# Fitting a minibinder to a Halieaceae 8-oxo-dGTP diphosphatase

How can a small helical protein grip a surface that is partly oily and partly charged? That was the problem posed by this site on an 8-oxo-dGTP diphosphatase from Halieaceae, where a helix and neighbouring loops set hydrophobic side chains among glutamates, an arginine and a lysine. Covering nonpolar surface is generally favourable, but taking water away from a charge has a cost.

Every structure and binding outcome here came from a model's predictions, with nothing measured.

The target sequence: MPNTEPKVSLKVAVGVVVRGTQVCLSRRRAEQHLAGLWEFPGGKIESGETSQEALHRELFEELGILVNASEPLQTVGHDYASRRVELQCWFVTDFSGEPVGKEGQEVTWVAIDECGEYPMPPPNRVILDSLRRRLASGQVK

The starting binder, 67 residues long: DVEEIVAGMSEDELIALAQAMYEAAKNNPKAWRAFLKLLRASREGPGSERFKEVLAELYRAIKRAAQ

A model of the two together, with the target as the first chain:
């Protein structure tokens, strides 16, 4: 790859964990910025990791689940005041274990049709729309 | 011996052991690569022979790093 202009950017792996018609959401803890908002679980892709490796690690770390299979869903870009964030979203329907908040956060299953009632950061709403479109079209890959 | 113990574990016990191994490996670069191998092995489920084999390998790698 040719040398590109340096950018302040962050790449994040996000897990859209689905069971039936429900999706797994976690709630930001009281000690965090934007406390009380709900989000899809995930985290920063670290040096030396692929996006999928980071996804599986973050879901294990935050929810205690072992992902058996994951597939790309969508990439969502979002500009914050001082940086650009790229959310690399993965569709996860095949996992072992039961999601629990391993870091003390609230975790719950929410009907996909009811997720709009949960306060979420704007990028997570875009992810939700993509999920709804994927499921409505019958595309599961 | 660790292979015998792992072979007798339930799925919940295997997941719990993997969680303990994560905590031990997350600050140890040599063990961290072995932990990522375990996560890749989870594609066959935590009850699979492959997952159990890699889990035993990870346990030994963590023990060696603690010397």
């Amino acid at each position: 790859m040719p040398n590109t202009e340096p950018k302040v950017s962050l790449k994040v792996a996000v897990g859209v964990v689905v069971r039936g018609t429900q999706v797994c959401l976690s709630r930001r803890r009281a000690e965090q910025h934007l406390a009380g908002l709900w989000e899809f679980p995930g985290g920063k892709i670290e040096s030396g990791e692929t996006s999928q490796e980071a996804l599986h690690r973050e879901l294990f770390e935050e929810l205690g689940i072992l992902v058996n299979a994951s597939e790309p869903l969508q990439t969502v870009g979002h500009d914050y005041a001082s940086r650009r964030v790229e959310l690399q979203c993965w569709f996860v329907t095949d996992f072992s274990g039961e999601p629990v908040g391993k870091e003390g956060q609230e975790v719950t299953w929410v009907a996909i049709d009811e997720c709009g009632e949960y306060p979420m950061p704007p990028p997570n709403r875009v992810i939700l729309d993509s999920l709804r479109r994927r499921l409505a079209s019958g595309q599961v890959k | 011996d660790v292979e015998e113990i792992v072979a007798g574990m339930s799925e919940d016990e295997l997941i719990a052991l993997a969680q303990a191994m994560y905590e031990a490996a997350k600050n140890n670069p040599k063990a961290w690569r072995a932990f990522l191998k375990l996560l890749r092995a989870s594609r066959e489920g935590p009850g699979s022979e492959r997952f159990k084999e890699v889990l035993a390998e990870l346990y030994r790698a963590i023990k060696r790093a603690a010397q």

Each candidate was made from the current lead, initially this starting binder, and compared with it. Substitutions always refer to the binder.

## The target's Phe60 and Leu66

The first candidate combined Y22V and L36V. On the binder's second helix, Tyr22 had rested against the target's Phe60 and Glu61, hydrogen bonding to the latter, while Leu36, on the third helix, had grazed the target's Glu49. The pair was expected to reduce affinity, and the model could not place the binder reliably. Valine has neither tyrosine's reach nor its hydroxyl, which may have mattered.

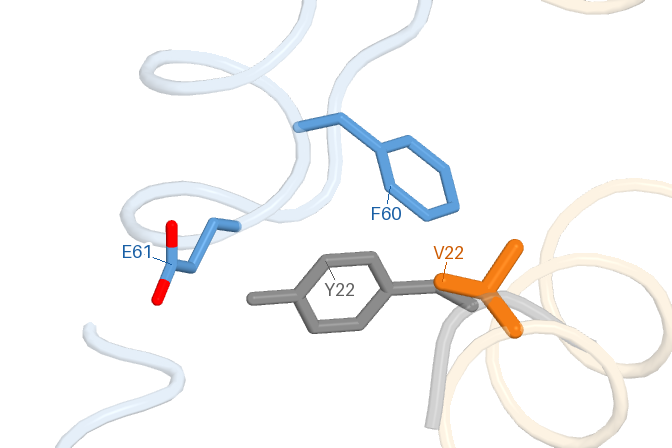
Y22V laid onto the earlier pose near the target's Phe60 and Glu61, with the old side chain gray, the new one orange and target residues blue. Throughout, dashed lines are the polar contacts of just the one model drawn; the text follows the consensus of the predictions, so the two can differ.

Next came L39N and F51N. The binder's Leu39 had lain against the target's Arg57 and Phe60, and Phe51, on its fourth helix, against the target's Leu66. This candidate came out behind in the prediction, with no dependable pose. Polar amides were probably poor covers for those hydrophobic surfaces.

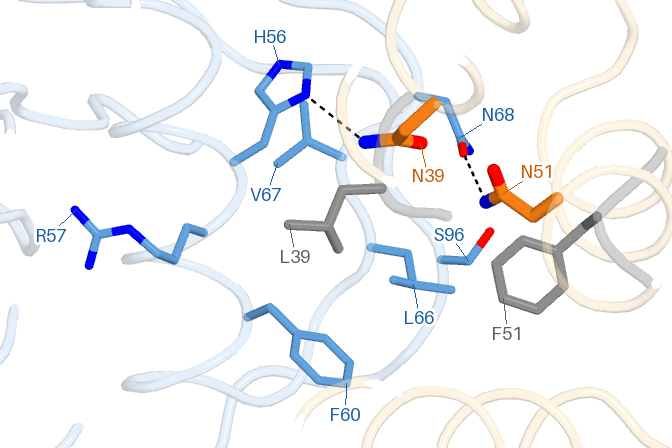
L39N and F51N, with target residues including Arg57, Phe60 and Leu66.

S42G and F51M altered two binder residues touching the target's Leu66, with Ser42 also hydrogen bonding to the backbone of the target's Val67. Together they were expected to hurt, and the docking became uncertain. Glycine can loosen a helix, and methionine lacks a rigid ring, so either could have contributed.

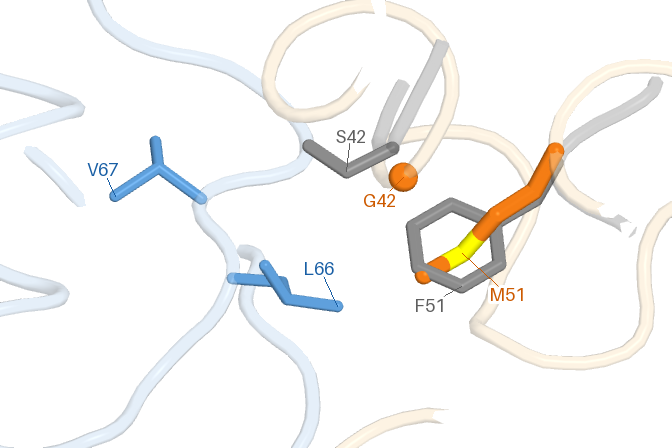
S42G and F51M beside the target's Leu66 and Val67.

With I15Y and P46W, two binder positions became aromatic. Ile15 had touched the target's Ser96, and Pro46, in a loop, had touched both Ser96 and Leu66. The prediction put this candidate behind and offered no trustworthy arrangement. The large rings may have crowded the site, or the loop may have needed proline's stiffness.

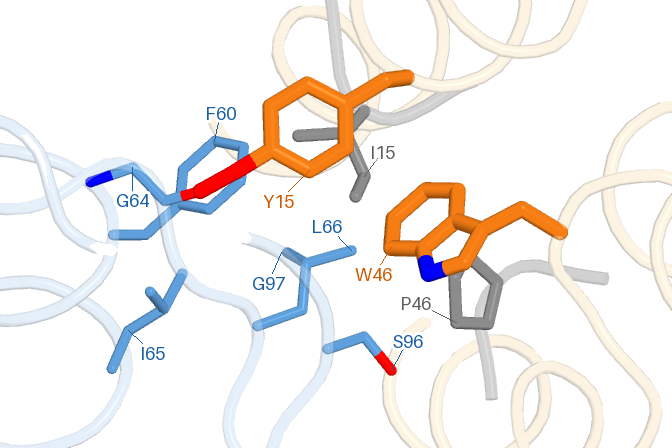
I15Y and P46W, with target residues including Leu66 and Ser96.

## The polar rim and neighbouring contacts

R40Y and R43T removed two arginines from the binder's third helix. Arg40 had formed a salt bridge with the target's Glu53, and Arg43 had leaned on the target's Asn68. Expected affinity was essentially unchanged, so the lead stayed. Tyr40 lay against Glu53, while Thr43 only brushed the target's His56, Val67 and Asn68. Elsewhere, the binder's Glu11 gained a hydrogen bond to the target's Ser96, and its Leu36 reached the target's Arg57. These gains may have offset the lost salt bridge.

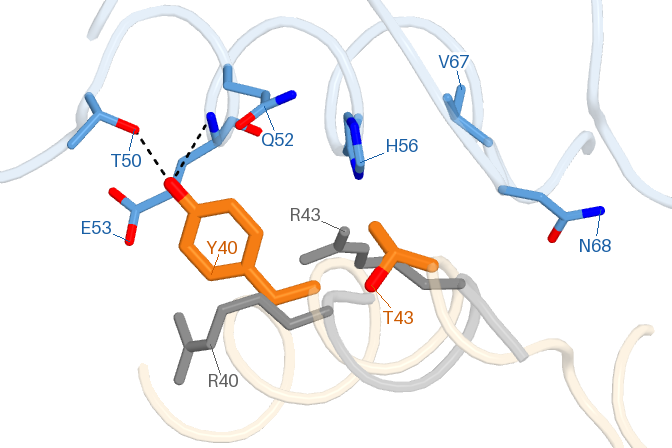
R40Y and R43T, with target residues including Glu53, His56 and Asn68.

Another candidate paired L36M, at the binder's glancing contact with the target's Glu49, with F51I, at its contact with the target's Leu66. It was expected to reduce affinity, and no convincing complex emerged. Isoleucine kept position 51 hydrophobic, but perhaps had the wrong shape.

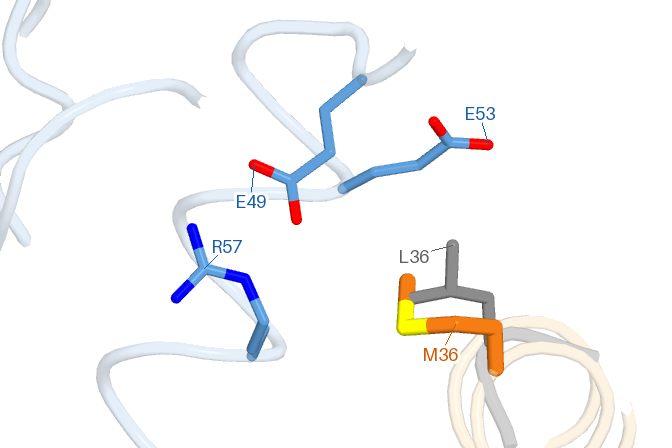
L36M near the target's Glu49, Glu53 and Arg57.

F51I then appeared with G45I, which replaced a binder loop glycine that had skimmed the target's Asn68. This pair also came out behind in the prediction, its placement unresolved. Every candidate lacking Phe51 had now fallen behind, suggesting that the ring mattered, although it was never changed alone.

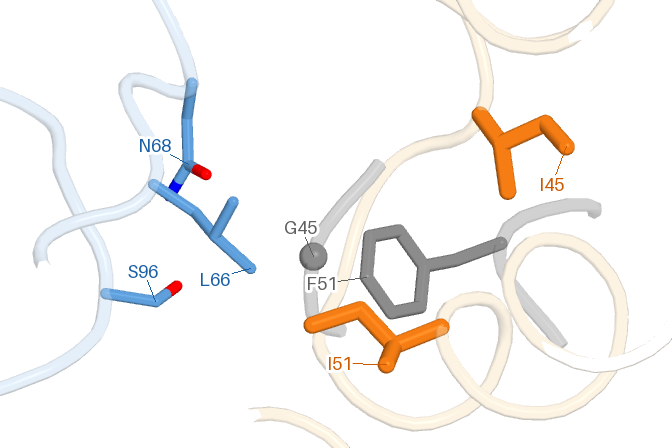
F51I and G45I laid onto the earlier pose near the target's Leu66, Asn68 and Ser96.

A18V enlarged a binder alanine touching the target's Phe60, while R43H replaced the arginine beside the target's Asn68. The prediction was about level with the current lead, and neither was kept. Val18 reached both Phe60 and Leu66 on the target, whereas His43 hardly met Asn68. The binder's Ile15 picked up Leu66 as its Ser42 lost it, and its Glu11 and Leu36 engaged the target's Ser96 and Glu49, respectively. The contacts seemed to have shifted without net benefit.

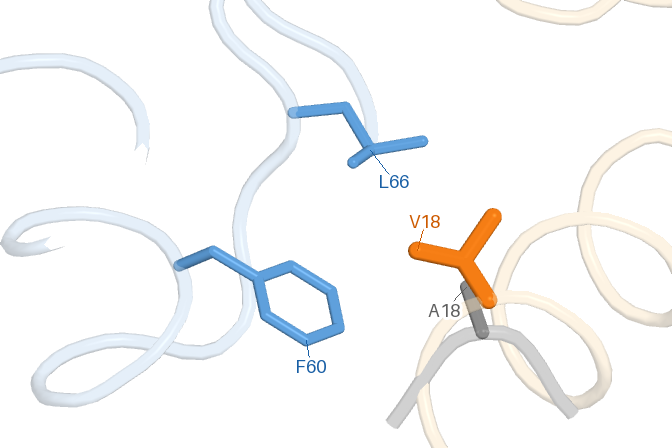
A18V beside the target's Phe60 and Leu66.

## Around the target's Glu61

E11D shortened a binder glutamate that had lightly touched the target's Ser96, and Y22R replaced the tyrosine lying across the target's Phe60 and Glu61. The combination was expected to hurt, and the model settled on no reliable pose. Arginine might in principle have paired with Glu61, but it gave up the aromatic ring beside Phe60.

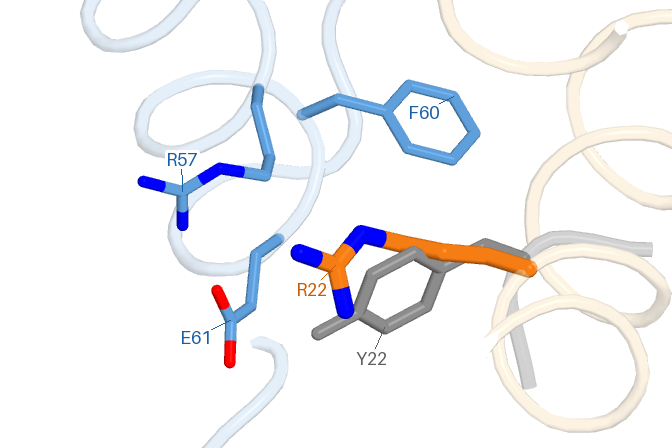
Y22R laid onto the earlier pose near the target's Arg57, Phe60 and Glu61.

Y22R was also tried with R43S, which shortened the binder's side chain next to the target's Asn68. Again the candidate came out behind in the prediction, without a credible docking. Because position 43 had tolerated other replacements, the loss of Tyr22 was the likelier cause.

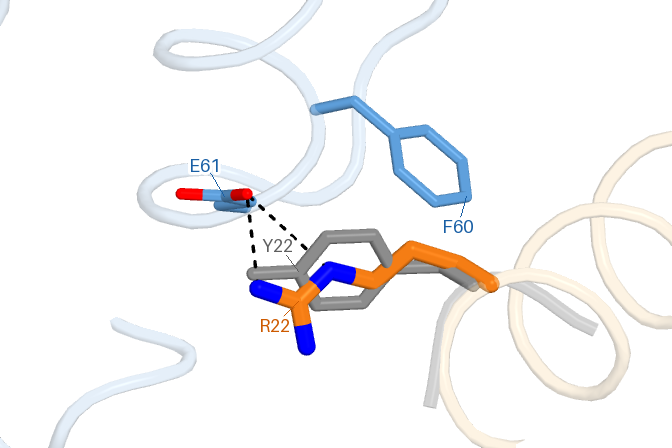
Y22R beside the target's Phe60 and Glu61.

Then came Q19Y and E44N. The binder's Gln19 had touched the target's Phe60 and hydrogen bonded to its Lys102 and the backbone of its Gly64; the binder's Glu44 had no stable contact. This pair was expected to enhance affinity greatly, and it became the current lead. Tyr19 spread across the target's Phe60, Glu61, Gly64 and Lys102, hydrogen bonding to the Glu61 backbone, while Asn44 remained clear of the target. A broad ring with a polar tip plausibly suited this mixed surface, though the two substitutions were not separated.

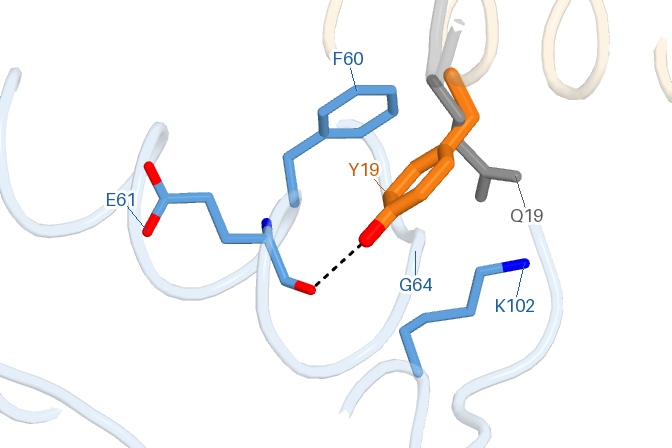
Q19Y among the target's Phe60, Glu61, Gly64 and Lys102.

## Along the binder's third helix

L36R and S42A were made on that new lead. There, the binder's Leu36 had no steady partner, while Ser42 still touched the target's Leu66 and bonded to the Val67 backbone. The candidate came out ahead in the prediction, and both substitutions were carried forward. Arg36 formed a salt bridge with the target's Glu53 and a hydrogen bond to the backbone of the target's Gly48. Ala42 gave up serine's bond but stayed against Leu66. Arginine probably supplied the reach and charge that this acidic edge favoured, and alanine may have steadied the helix.

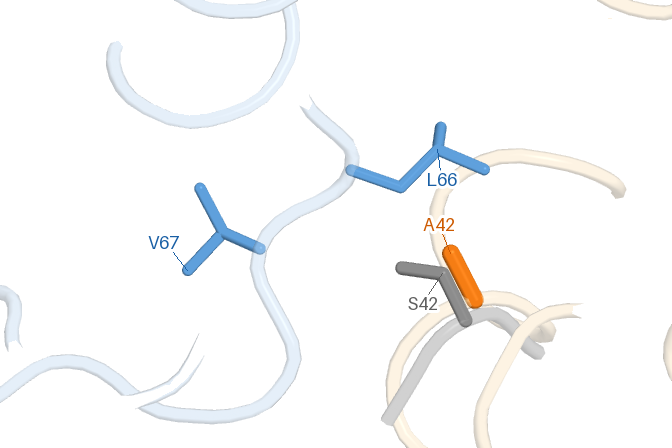
S42A beside the target's Leu66 and Val67.

L39V shortened the binder's leucine against the target's Arg57 and Phe60, and R43Q replaced an arginine that by now hydrogen bonded to the target's Gln52. They were expected to reduce affinity sharply. Both new side chains lay against the target's His56 instead of the former partners, and a salt bridge from the binder's Arg40 to the target's Glu53 did not make up the difference. As with asparagine earlier, a shorter residue at position 39 may have left Phe60 poorly covered.

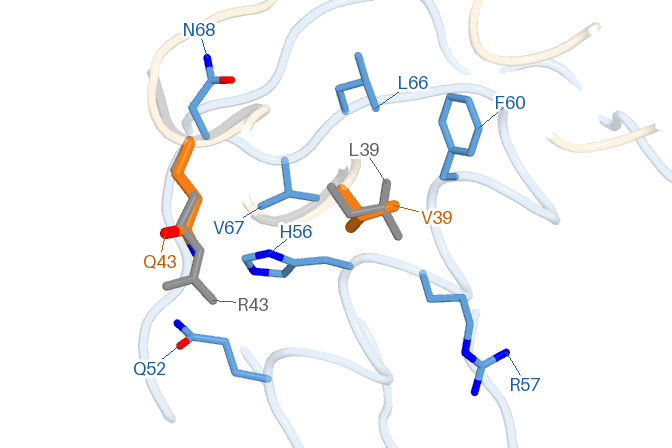
R43Q and L39V, with target residues including Gln52, His56, Arg57 and Phe60.

F35L and A42R changed the binder's phenylalanine against the target's Phe60 and its alanine against the target's Leu66. The prediction put this candidate far behind, with no secure placement. Losing contact between two rings could have explained it, as could forcing a long, charged side chain next to Leu66.

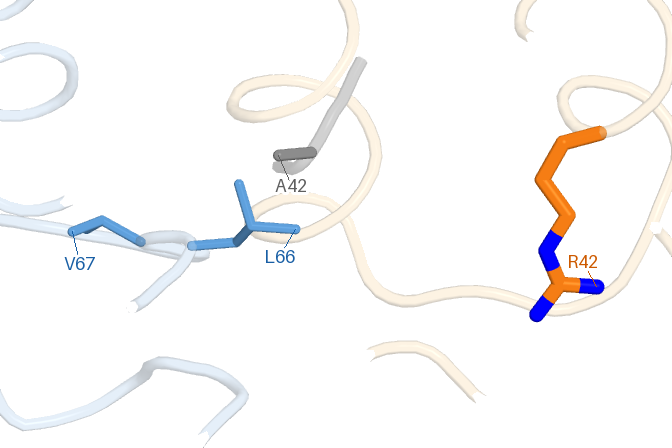
A42R laid onto the earlier pose beside the target's Leu66 and Val67.

## The outer helices and the rim

I5R and E53R changed the binder's Ile5, on its first helix, and its own Glu53, on the fourth. Neither had made lasting contact with the target. The pair was expected to help, and this candidate became the current lead. Neither arginine made a steady contact either, so the contacts did not explain the gain. Added positive charge might have complemented the target's glutamates from a distance, but that was conjecture.

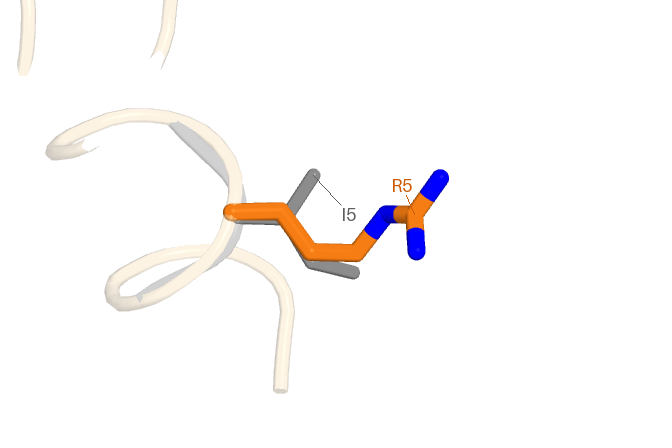
I5R, with no target residue close enough to be drawn.

V2I altered a first-helix position with no consistent target contact, while R43K replaced the binder's arginine bonded to the target's Gln52. Predicted affinity stayed about the same, and the lead was retained. Ile2 remained out of contact, and Lys43 merely grazed the target's Val67 and Asn68, suggesting that the Gln52 bond was dispensable.

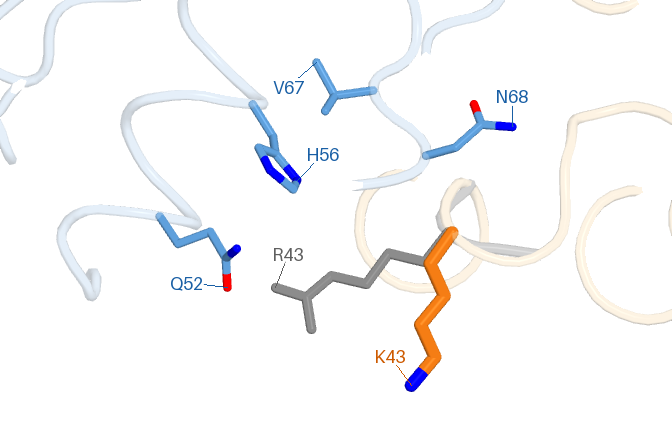
R43K near the target's Gln52, His56, Val67 and Asn68.

## The interface as a whole

The best design overall carried Q19Y, E44N, L36R, S42A, I5R and E53R. It came out far ahead of the start in the prediction, with a confidently modelled interface.

Its sequence: DVEERVAGMSEDELIALAYAMYEAAKNNPKAWRAFRKLLRAARNGPGSERFKRVLAELYRAIKRAAQ

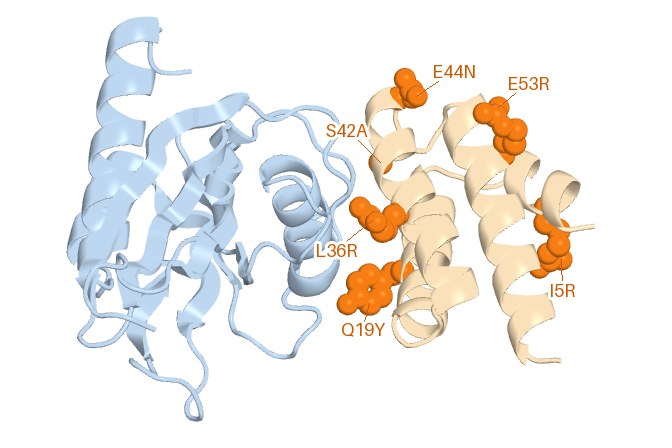
The whole final complex, with the target pale blue, the binder pale orange and side chains that differ from the start shown as orange spheres.

Since substitutions came in pairs, the preferences at individual positions remained inferences. The predictions favoured surrounding the target's Phe60 with the binder's Tyr19, Tyr22, Phe35 and Leu39: three aromatic rings and a full-length leucine, with Trp32 alongside on the target's Arg57. They favoured Phe51 and a small alanine at position 42 against the target's Leu66, and keeping Ile15 and Pro46 by the target's Ser96. At the rim, they favoured a long, positive side chain at binder position 36, reaching the target's Glu53 and Gly48, while position 43 was more forgiving.

They argued against shrinking the residues around Phe60 or swapping them for nonaromatic polar ones, replacing Phe51, putting glycine or arginine at position 42, and introducing bulky rings at positions 15 and 46 together.